# Shaping a nanobody against acyl carrier protein

The target is a bacterial acyl carrier protein, one of a family of small proteins that ferry acyl chains between enzymes. The site is a mostly helical surface where hydrophobic side chains sit beside acidic ones.

Target sequence: MKEIILSILLSIRPEAEFKQSVNFLEDGYLDSFDIIILVSELEKEFNILIPGEQVSPENFMNISTIVSLLDSLINK

Starting nanobody: DVQLVESGGGSVQAGGSLRLSCAASGRTSGIAVYAWFRQAPGKEREFVVAISLKRGKTSYADSVKGRFTISVDNAKDTVYLQMNSLKPEDTAVYYCAAIEEIGGVGFYKQYWGLGTQVTVSS

Predicted starting complex, target first:
Amino acid sequence: MKEIILSILLSIRPEAEFKQSVNFLEDGYLDSFDIIILVSELEKEFNILIPGEQVSPENFMNISTIVSLLDSLINK
Amino acid sequence: DVQLVESGGGSVQAGGSLRLSCAASGRTSGIAVYAWFRQAPGKEREFVVAISLKRGKTSYADSVKGRFTISVDNAKDTVYLQMNSLKPEDTAVYYCAAIEEIGGVGFYKQYWGLGTQVTVSS
Repeated sequence: MKEIILSILLSIRPEAEFKQSVNFLEDGYLDSFDIIILVSELEKEFNILIPGEQVSPENFMNISTIVSLLDSLINK
Repeated sequence: DVQLVESGGGSVQAGGSLRLSCAASGRTSGIAVYAWFRQAPGKEREFVVAISLKRGKTSYADSVKGRFTISVDNAKDTVYLQMNSLKPEDTAVYYCAAIEEIGGVGFYKQYWGLGTQVTVSS
């Protein structure tokens, strides 16, 4: 799962060091435009719907938080 | 609040063209992104295109690249989607979306239109 998420992130921002970041938004790696694209790609890749209220800084700040969000949506 | 109203949908033959419009009203000054999504019968909603007003950058889904073009008339708060070389698989309800940035940190309220039907016959 983490490698797939990293691949998607690099397709959006190939210059960013996502693996080493604990907060993408604080590091300036993603903005609201990038988040829309990221959400769309994650929904397609994992065949899920990410509710709008869960598109939050807490859930999207690093790879580990994205994994936790996706695990919660896939297992429901 | 921001309200979005789509128009321009209809029926066309394969290879034809349509131009969708999305008029934004209300508190539009905080909108950072406009986007189009679509949903075909029996399928999940699909990303089509987004445009960043701040960066001037666009991103298209691979399925529509080279055929669809997004544009914005900032004076009218109106977003357009020019759809050329239409295929039966483009048949869907097309939704306009807007993203308001809250607090300037990139998170953000989404607004959605009610959608406009596009039907492409073979």

Every structure and binding outcome here is a computed prediction, and none comes from an experiment. Residues are numbered sequentially along each chain, without an antibody numbering scheme.

At the start, the nanobody's second binding loop, CDR2, surrounds target Phe33, and its Arg55 forms salt bridges with target Asp31 and Asp34. Binder Val33, Phe47 and Ile99 meet target Ile36, while CDR3's Phe107 and Tyr108 reach the patch around target Val55. Each round applies a script's changes to the parent, the best design so far.

## Round 1: Gln110 to Leu

With Gln110 changed to Leu in CDR3, the binder is predicted to bind far better than the parent. The glutamine has no stable partner, whereas leucine settles against target Val39, Gly52 and Val55. Binder Ala35 and Phe37 also pick up target Ile36, although binder Ser59 and Tyr108 give up contacts. Covering a hydrophobic patch with a nonpolar side chain probably drives the gain. Leu110 is kept.

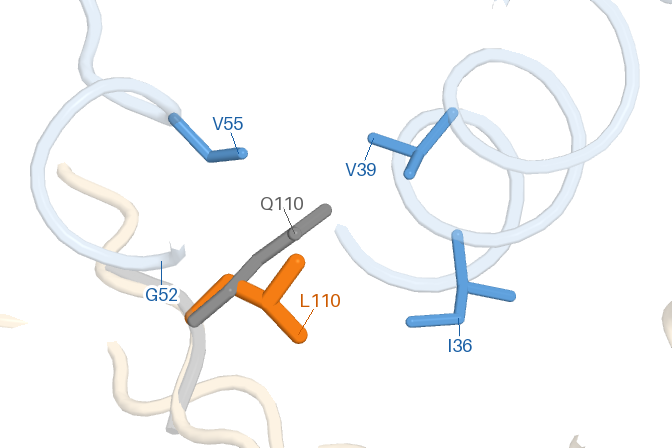
Gln110 (old, gray) to Leu (new, orange) near target Ile36, Val39, Gly52 and Val55 (blue), with the old binder overlaid on the new pose. Each close-up shows one of several predicted models, with close polar atoms joined by dashes; the text counts only contacts that most of the models share.

## Round 2: Val33 to Met

Consider Val33 to Met in CDR1, which is predicted to weaken binding sharply. Methionine keeps valine's contacts with target Ser32 and Phe33 and adds Ile36. However, binder Glu101 loses its hydrogen bond to target Ser32, and Leu110 leaves target Val39. The longer side chain may crowd the interface. Valine stays.

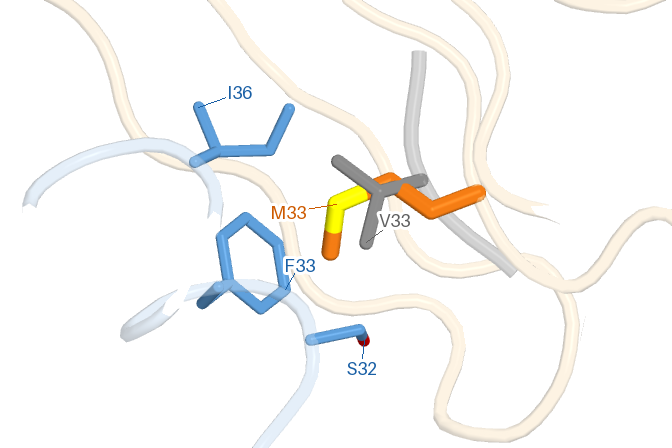
Val33 to Met, beside target Ser32, Phe33 and Ile36.

## Round 3: Positions 33, 58, 101 and 110

The variant combining Val33 to Ile, Thr58 to Tyr, Glu101 to Ala and Leu110 to Gly should bind far less tightly than the parent. The complex cannot be modelled reliably, so its contacts are unknown. Glycine removes the side chain covering target Val39 and Val55, and alanine cannot make glutamate's hydrogen bond to target Ser32. Both are suspects, but neither is isolated, and the set is dropped.

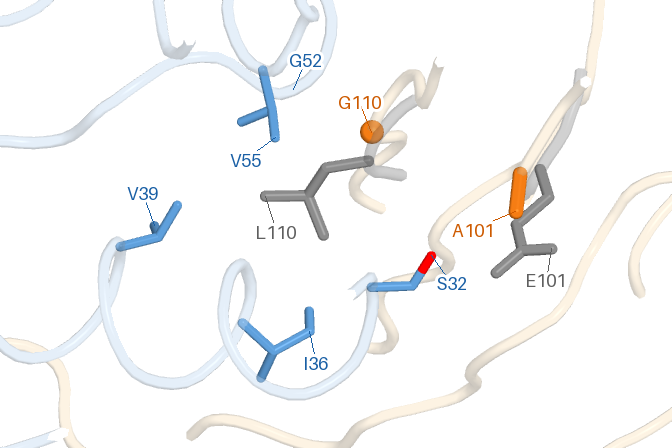
Leu110 to Gly and Glu101 to Ala, with target Ser32, Val39 and Val55.

## Round 4: Leu110 to Phe

Carrying Leu110 to Phe, the binder is about level with the parent in predicted binding. The ring still covers target Val39 and Val55, trading Gly52 for Ile36, while neighbouring CDR3 contacts reshuffle. This patch seems to accept either hydrophobic shape. The parent keeps leucine.

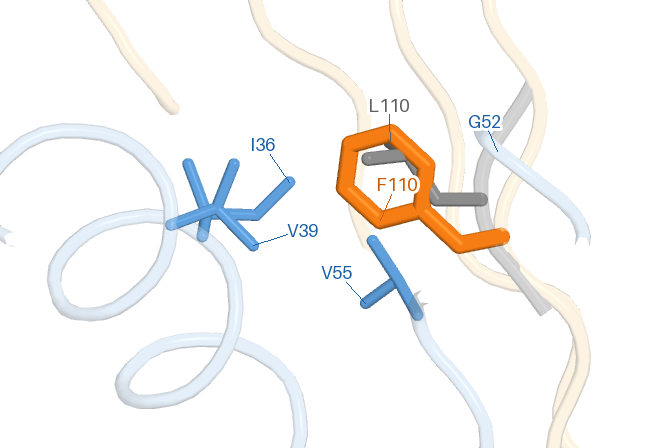
Leu110 to Phe, among target Ile36, Val39, Gly52 and Val55.

## Round 5: Lys109 to Arg

Take Lys109 to Arg in CDR3, which is expected to improve binding. Lysine only grazes target Val55, while arginine lies against target Glu53. Its broad, positive tip plausibly suits that acidic neighbour, though no salt bridge appears. Nearby, binder Phe107 gains target Leu25, Ile35 and Val55 as Tyr108 loses Leu25, Asp31 and Ser32. Arg109 joins the parent.

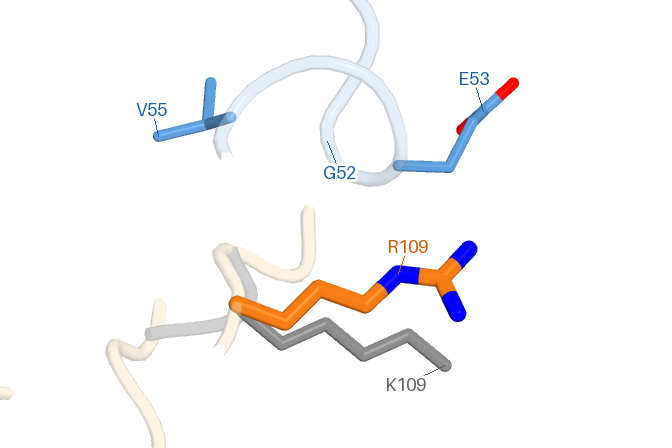
Lys109 to Arg, near target Gly52, Glu53 and Val55.

## Round 6: Tyr108 to Met

The Tyr108 to Met variant is expected to bind less tightly than the parent. Tyrosine skims target Val55, Ser56 and Pro57, and methionine makes firmer contact with Leu25 and Ile35 instead. Yet binder Phe107 loses target Val55 and Ser56, and Leu110 loses a backbone hydrogen bond to Val55. The cost along the loop apparently outweighs the local gain, and the change is dropped.

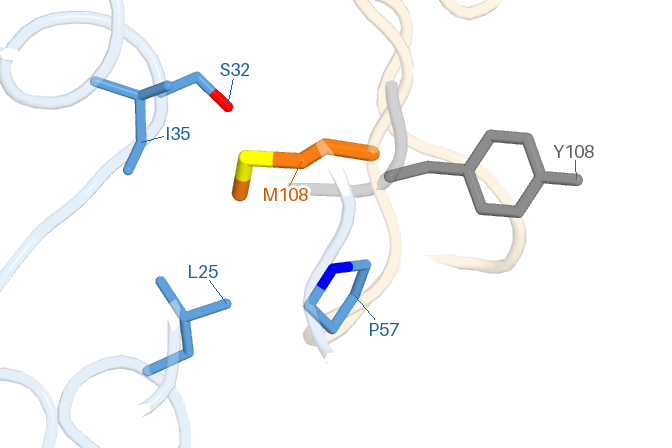
Tyr108 to Met, with target Leu25, Ser32, Ile35 and Pro57.

## Round 7: Positions 99, 101, 108 and 109

With Ile99 to Arg, Glu101 to Arg, Tyr108 to Arg and Arg109 to Tyr, the binder falls far below the parent in predicted binding. No trustworthy arrangement of the pair emerges. In the parent, Ile99 rests against target Ser32, Ile35 and Ile36, where burying a charge would probably be costly. Any of the changes could contribute, and none is kept.

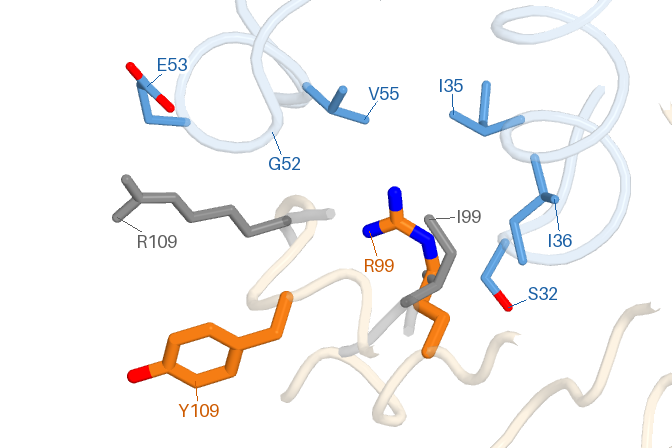
Ile99 to Arg and Arg109 to Tyr, with target Ile35, Ile36 and Glu53.

## Round 8: Positions 57, 103, 104 and 108

Consider Lys57 to Ile, Gly103 to Pro, Gly104 to Glu and Tyr108 to Phe, which together improve predicted binding. Where tyrosine only brushes the surface, Phe108 nestles among target Leu25, Ile35, Val55, Ser56 and Pro57, largely taking over from Phe107. Losing the hydroxyl may help the ring fit this nonpolar patch.

Ile57 meets target Phe33 as lysine does, and positions 103 and 104 have no lasting target contact before or after. Binder Val33 also gains target Ile36, and Arg55 regains its salt bridge to target Asp34. No single change can claim the credit, and all four carry forward.

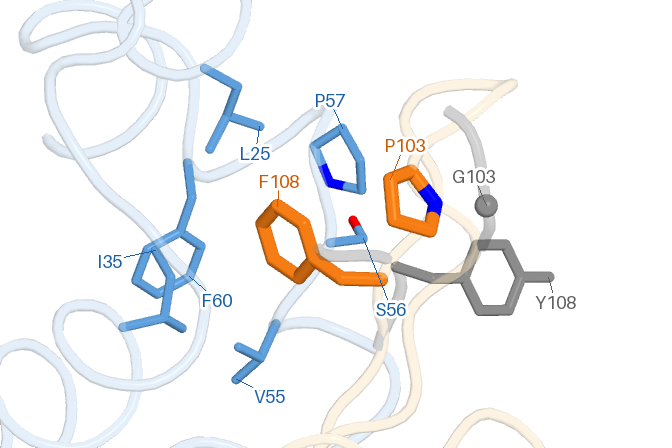
Tyr108 to Phe and Gly103 to Pro, with target Leu25, Ile35, Val55 and Pro57.

## Round 9: Ala35 to Arg

The Ala35 to Arg variant should, by prediction, bind far less tightly than the parent. Both residues touch target Ile36 from CDR1, but with arginine the nanobody shifts. New contacts form elsewhere, while framework Phe37 loses target Ile36 and Ser40, and Arg45 loses its salt bridge to target Glu43. There seems to be no room for a long, charged side chain. Alanine stays.

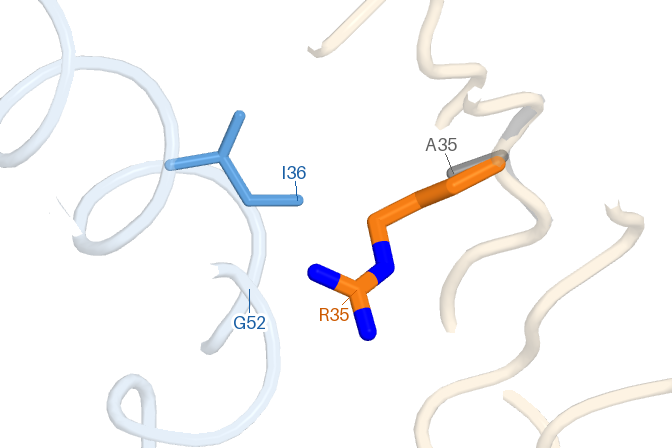
Ala35 to Arg near target Ile36 and Gly52, with the old binder overlaid on the new pose.

## Round 10: Gly30 to Ser

Carrying Gly30 to Ser, the binder is essentially unchanged from the parent in computed binding. Neither residue engages the target consistently from this CDR1 position, which probably explains the indifference. The parent keeps glycine.

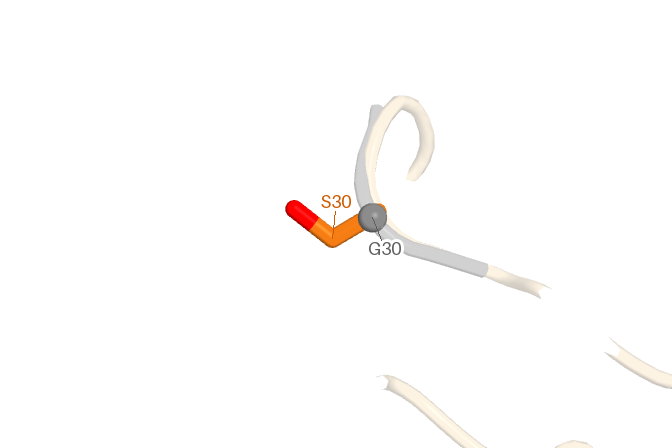
Gly30 to Ser, with no target residue close enough to show.

## Round 11: Phe107 to Val

Now take Phe107 to Val in CDR3, which is predicted to worsen binding. Both side chains merely graze target Pro57, so the contacts do not explain the loss. The ring might support the loop's shape, but that is a guess. Phenylalanine stays.

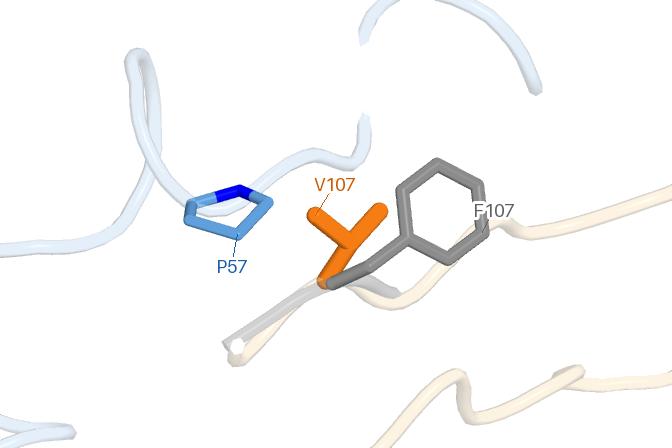
Phe107 to Val, beside target Pro57.

## Round 12: Positions 99, 103, 109 and 110

The variant with Ile99 to Asn, Pro103 to Ala, Arg109 to Tyr and Leu110 to Gln is expected to bind far less tightly than the parent. Asn99 retains only target Ile36, Tyr109 loses target Glu53, and Gln110 lets go of target Val39, Gly52 and Val55. Position 103 still has no steady partner. The nanobody shifts, taking its Ala35 and Phe37 off Ile36. Polar amides on hydrophobic patches are a likely cause, though not an isolated one. The parent stands.

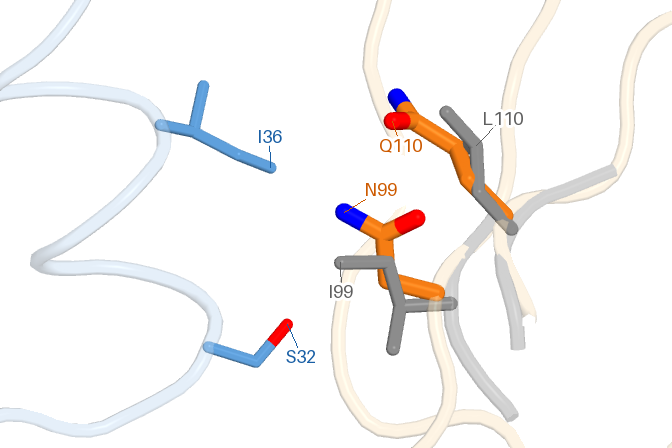
Leu110 to Gln and Ile99 to Asn near target Ser32 and Ile36, with the old binder overlaid on the new pose.

## Round 13: Ile99 to Pro

With Ile99 changed to Pro, the binder is predicted to bind far more weakly than the parent. Proline keeps target Ser32 and Ile36 but misses Ile35. Binder Val33, Ser59 and Phe108 also lose target Ile36, Phe33 and Ser56, respectively. Proline's short reach and constrained backbone may both unsettle the base of CDR3. Isoleucine stays.

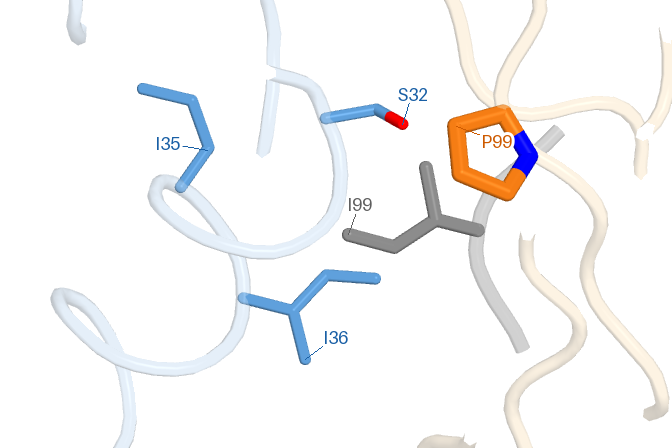
Ile99 to Pro, with target Ser32, Ile35 and Ile36.

## Round 14: Gly56 to Asp

Consider Gly56 to Asp in CDR2, which leaves predicted binding about where it is. Neither residue holds a target contact, so the added negative charge probably stays clear of the target's acidic groups. The change is not adopted.

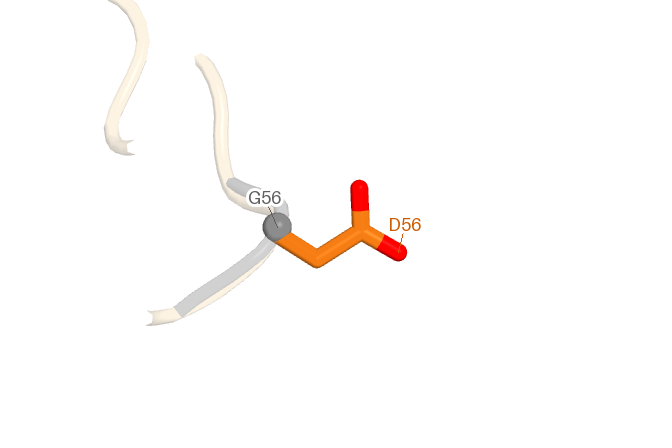
Gly56 to Asp, with no target residue near enough to draw.

## Round 15: Positions 101, 107, 108 and 109

The variant with Glu101 to Leu, Phe107 to Met, Phe108 to Tyr and Arg109 to Tyr is predicted to bind far less tightly than the parent. Leu101 and Met107 make firmer contact with target Ser32 and Pro57, respectively. But Tyr108 misses target Leu25, and Tyr109 trades target Glu53 for a light touch on Val55. These modest differences do not fully explain so large a drop. The set is discarded.

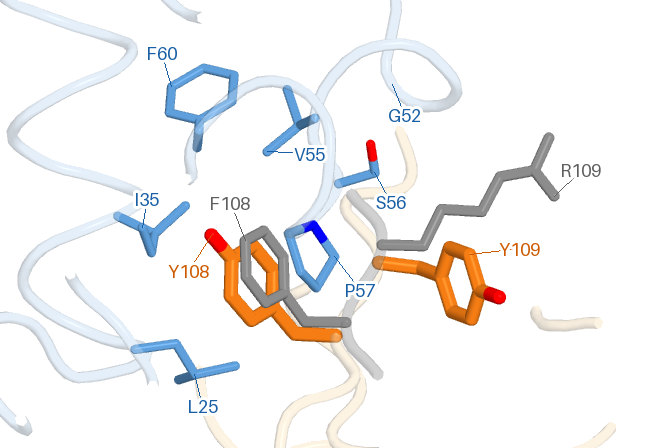
Phe108 to Tyr and Arg109 to Tyr, with target Leu25, Ile35, Val55 and Pro57.

## Round 16: Positions 55, 101, 108 and 109

Carrying Arg55 to Lys, Glu101 to Arg, Phe108 to Met and Arg109 to Ile, the binder is far behind the parent in modelled binding. Lys55 pairs with target Asp31 but not Asp34, and position 101 still only skims target Ser32. Met108 keeps target Leu25 but leaves the rest of its patch for Asp31 and Ser32, while Ile109 loses target Glu53. Binder Ser52 and Ile57 also release target Phe33. The damage appears spread across loops, and the parent stands.

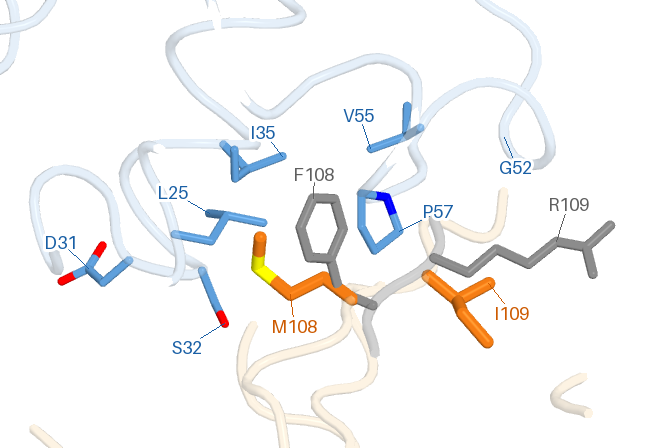
Phe108 to Met and Arg109 to Ile, with target Leu25, Asp31, Ser32 and Val55.

## What this target wants

The best design comes from round 8 and is predicted, with a confidently modelled interface, to bind far better than the start. It carries Lys57 to Ile, Gly103 to Pro, Gly104 to Glu, Tyr108 to Phe, Lys109 to Arg and Gln110 to Leu.

Final sequence: DVQLVESGGGSVQAGGSLRLSCAASGRTSGIAVYAWFRQAPGKEREFVVAISLKRGITSYADSVKGRFTISVDNAKDTVYLQMNSLKPEDTAVYYCAAIEEIPEVGFFRLYWGLGTQVTVSS

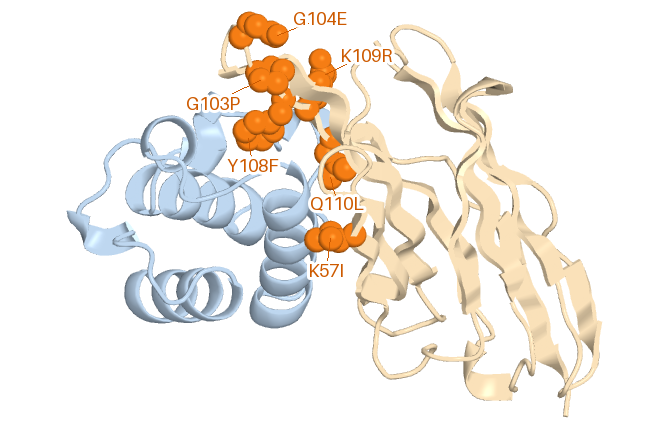
The final complex, with the target pale blue, the binder pale orange and side chains that differ from the start as orange spheres.

The predictions favor a hydrophobic CDR3 face. That means Leu or Phe at 110 over target Val39 and Val55, and Ile99 against target Ile35 and Ile36. Phe108 covers the patch from target Leu25 to Pro57, though its benefit is seen only alongside other changes. Phe107 is worth keeping despite its slight contact.

Around target Phe33 and Ile36, they favor compact binder residues, Val33 and Ala35, with CDR2 and framework Phe37 and Phe47 completing the cover. Arginines sit beside acids: binder Arg55 with target Asp31 and Asp34, Arg45 with Glu43, and Arg109 with Glu53.

The predictions argue against long side chains at binder positions 33 and 35, proline at 99, valine at 107, methionine at 108 and glutamine at 110. Polar residues at 99 also look risky, though they appear only in combinations. Changes at 30 and 56, away from the target, offer no predicted gain.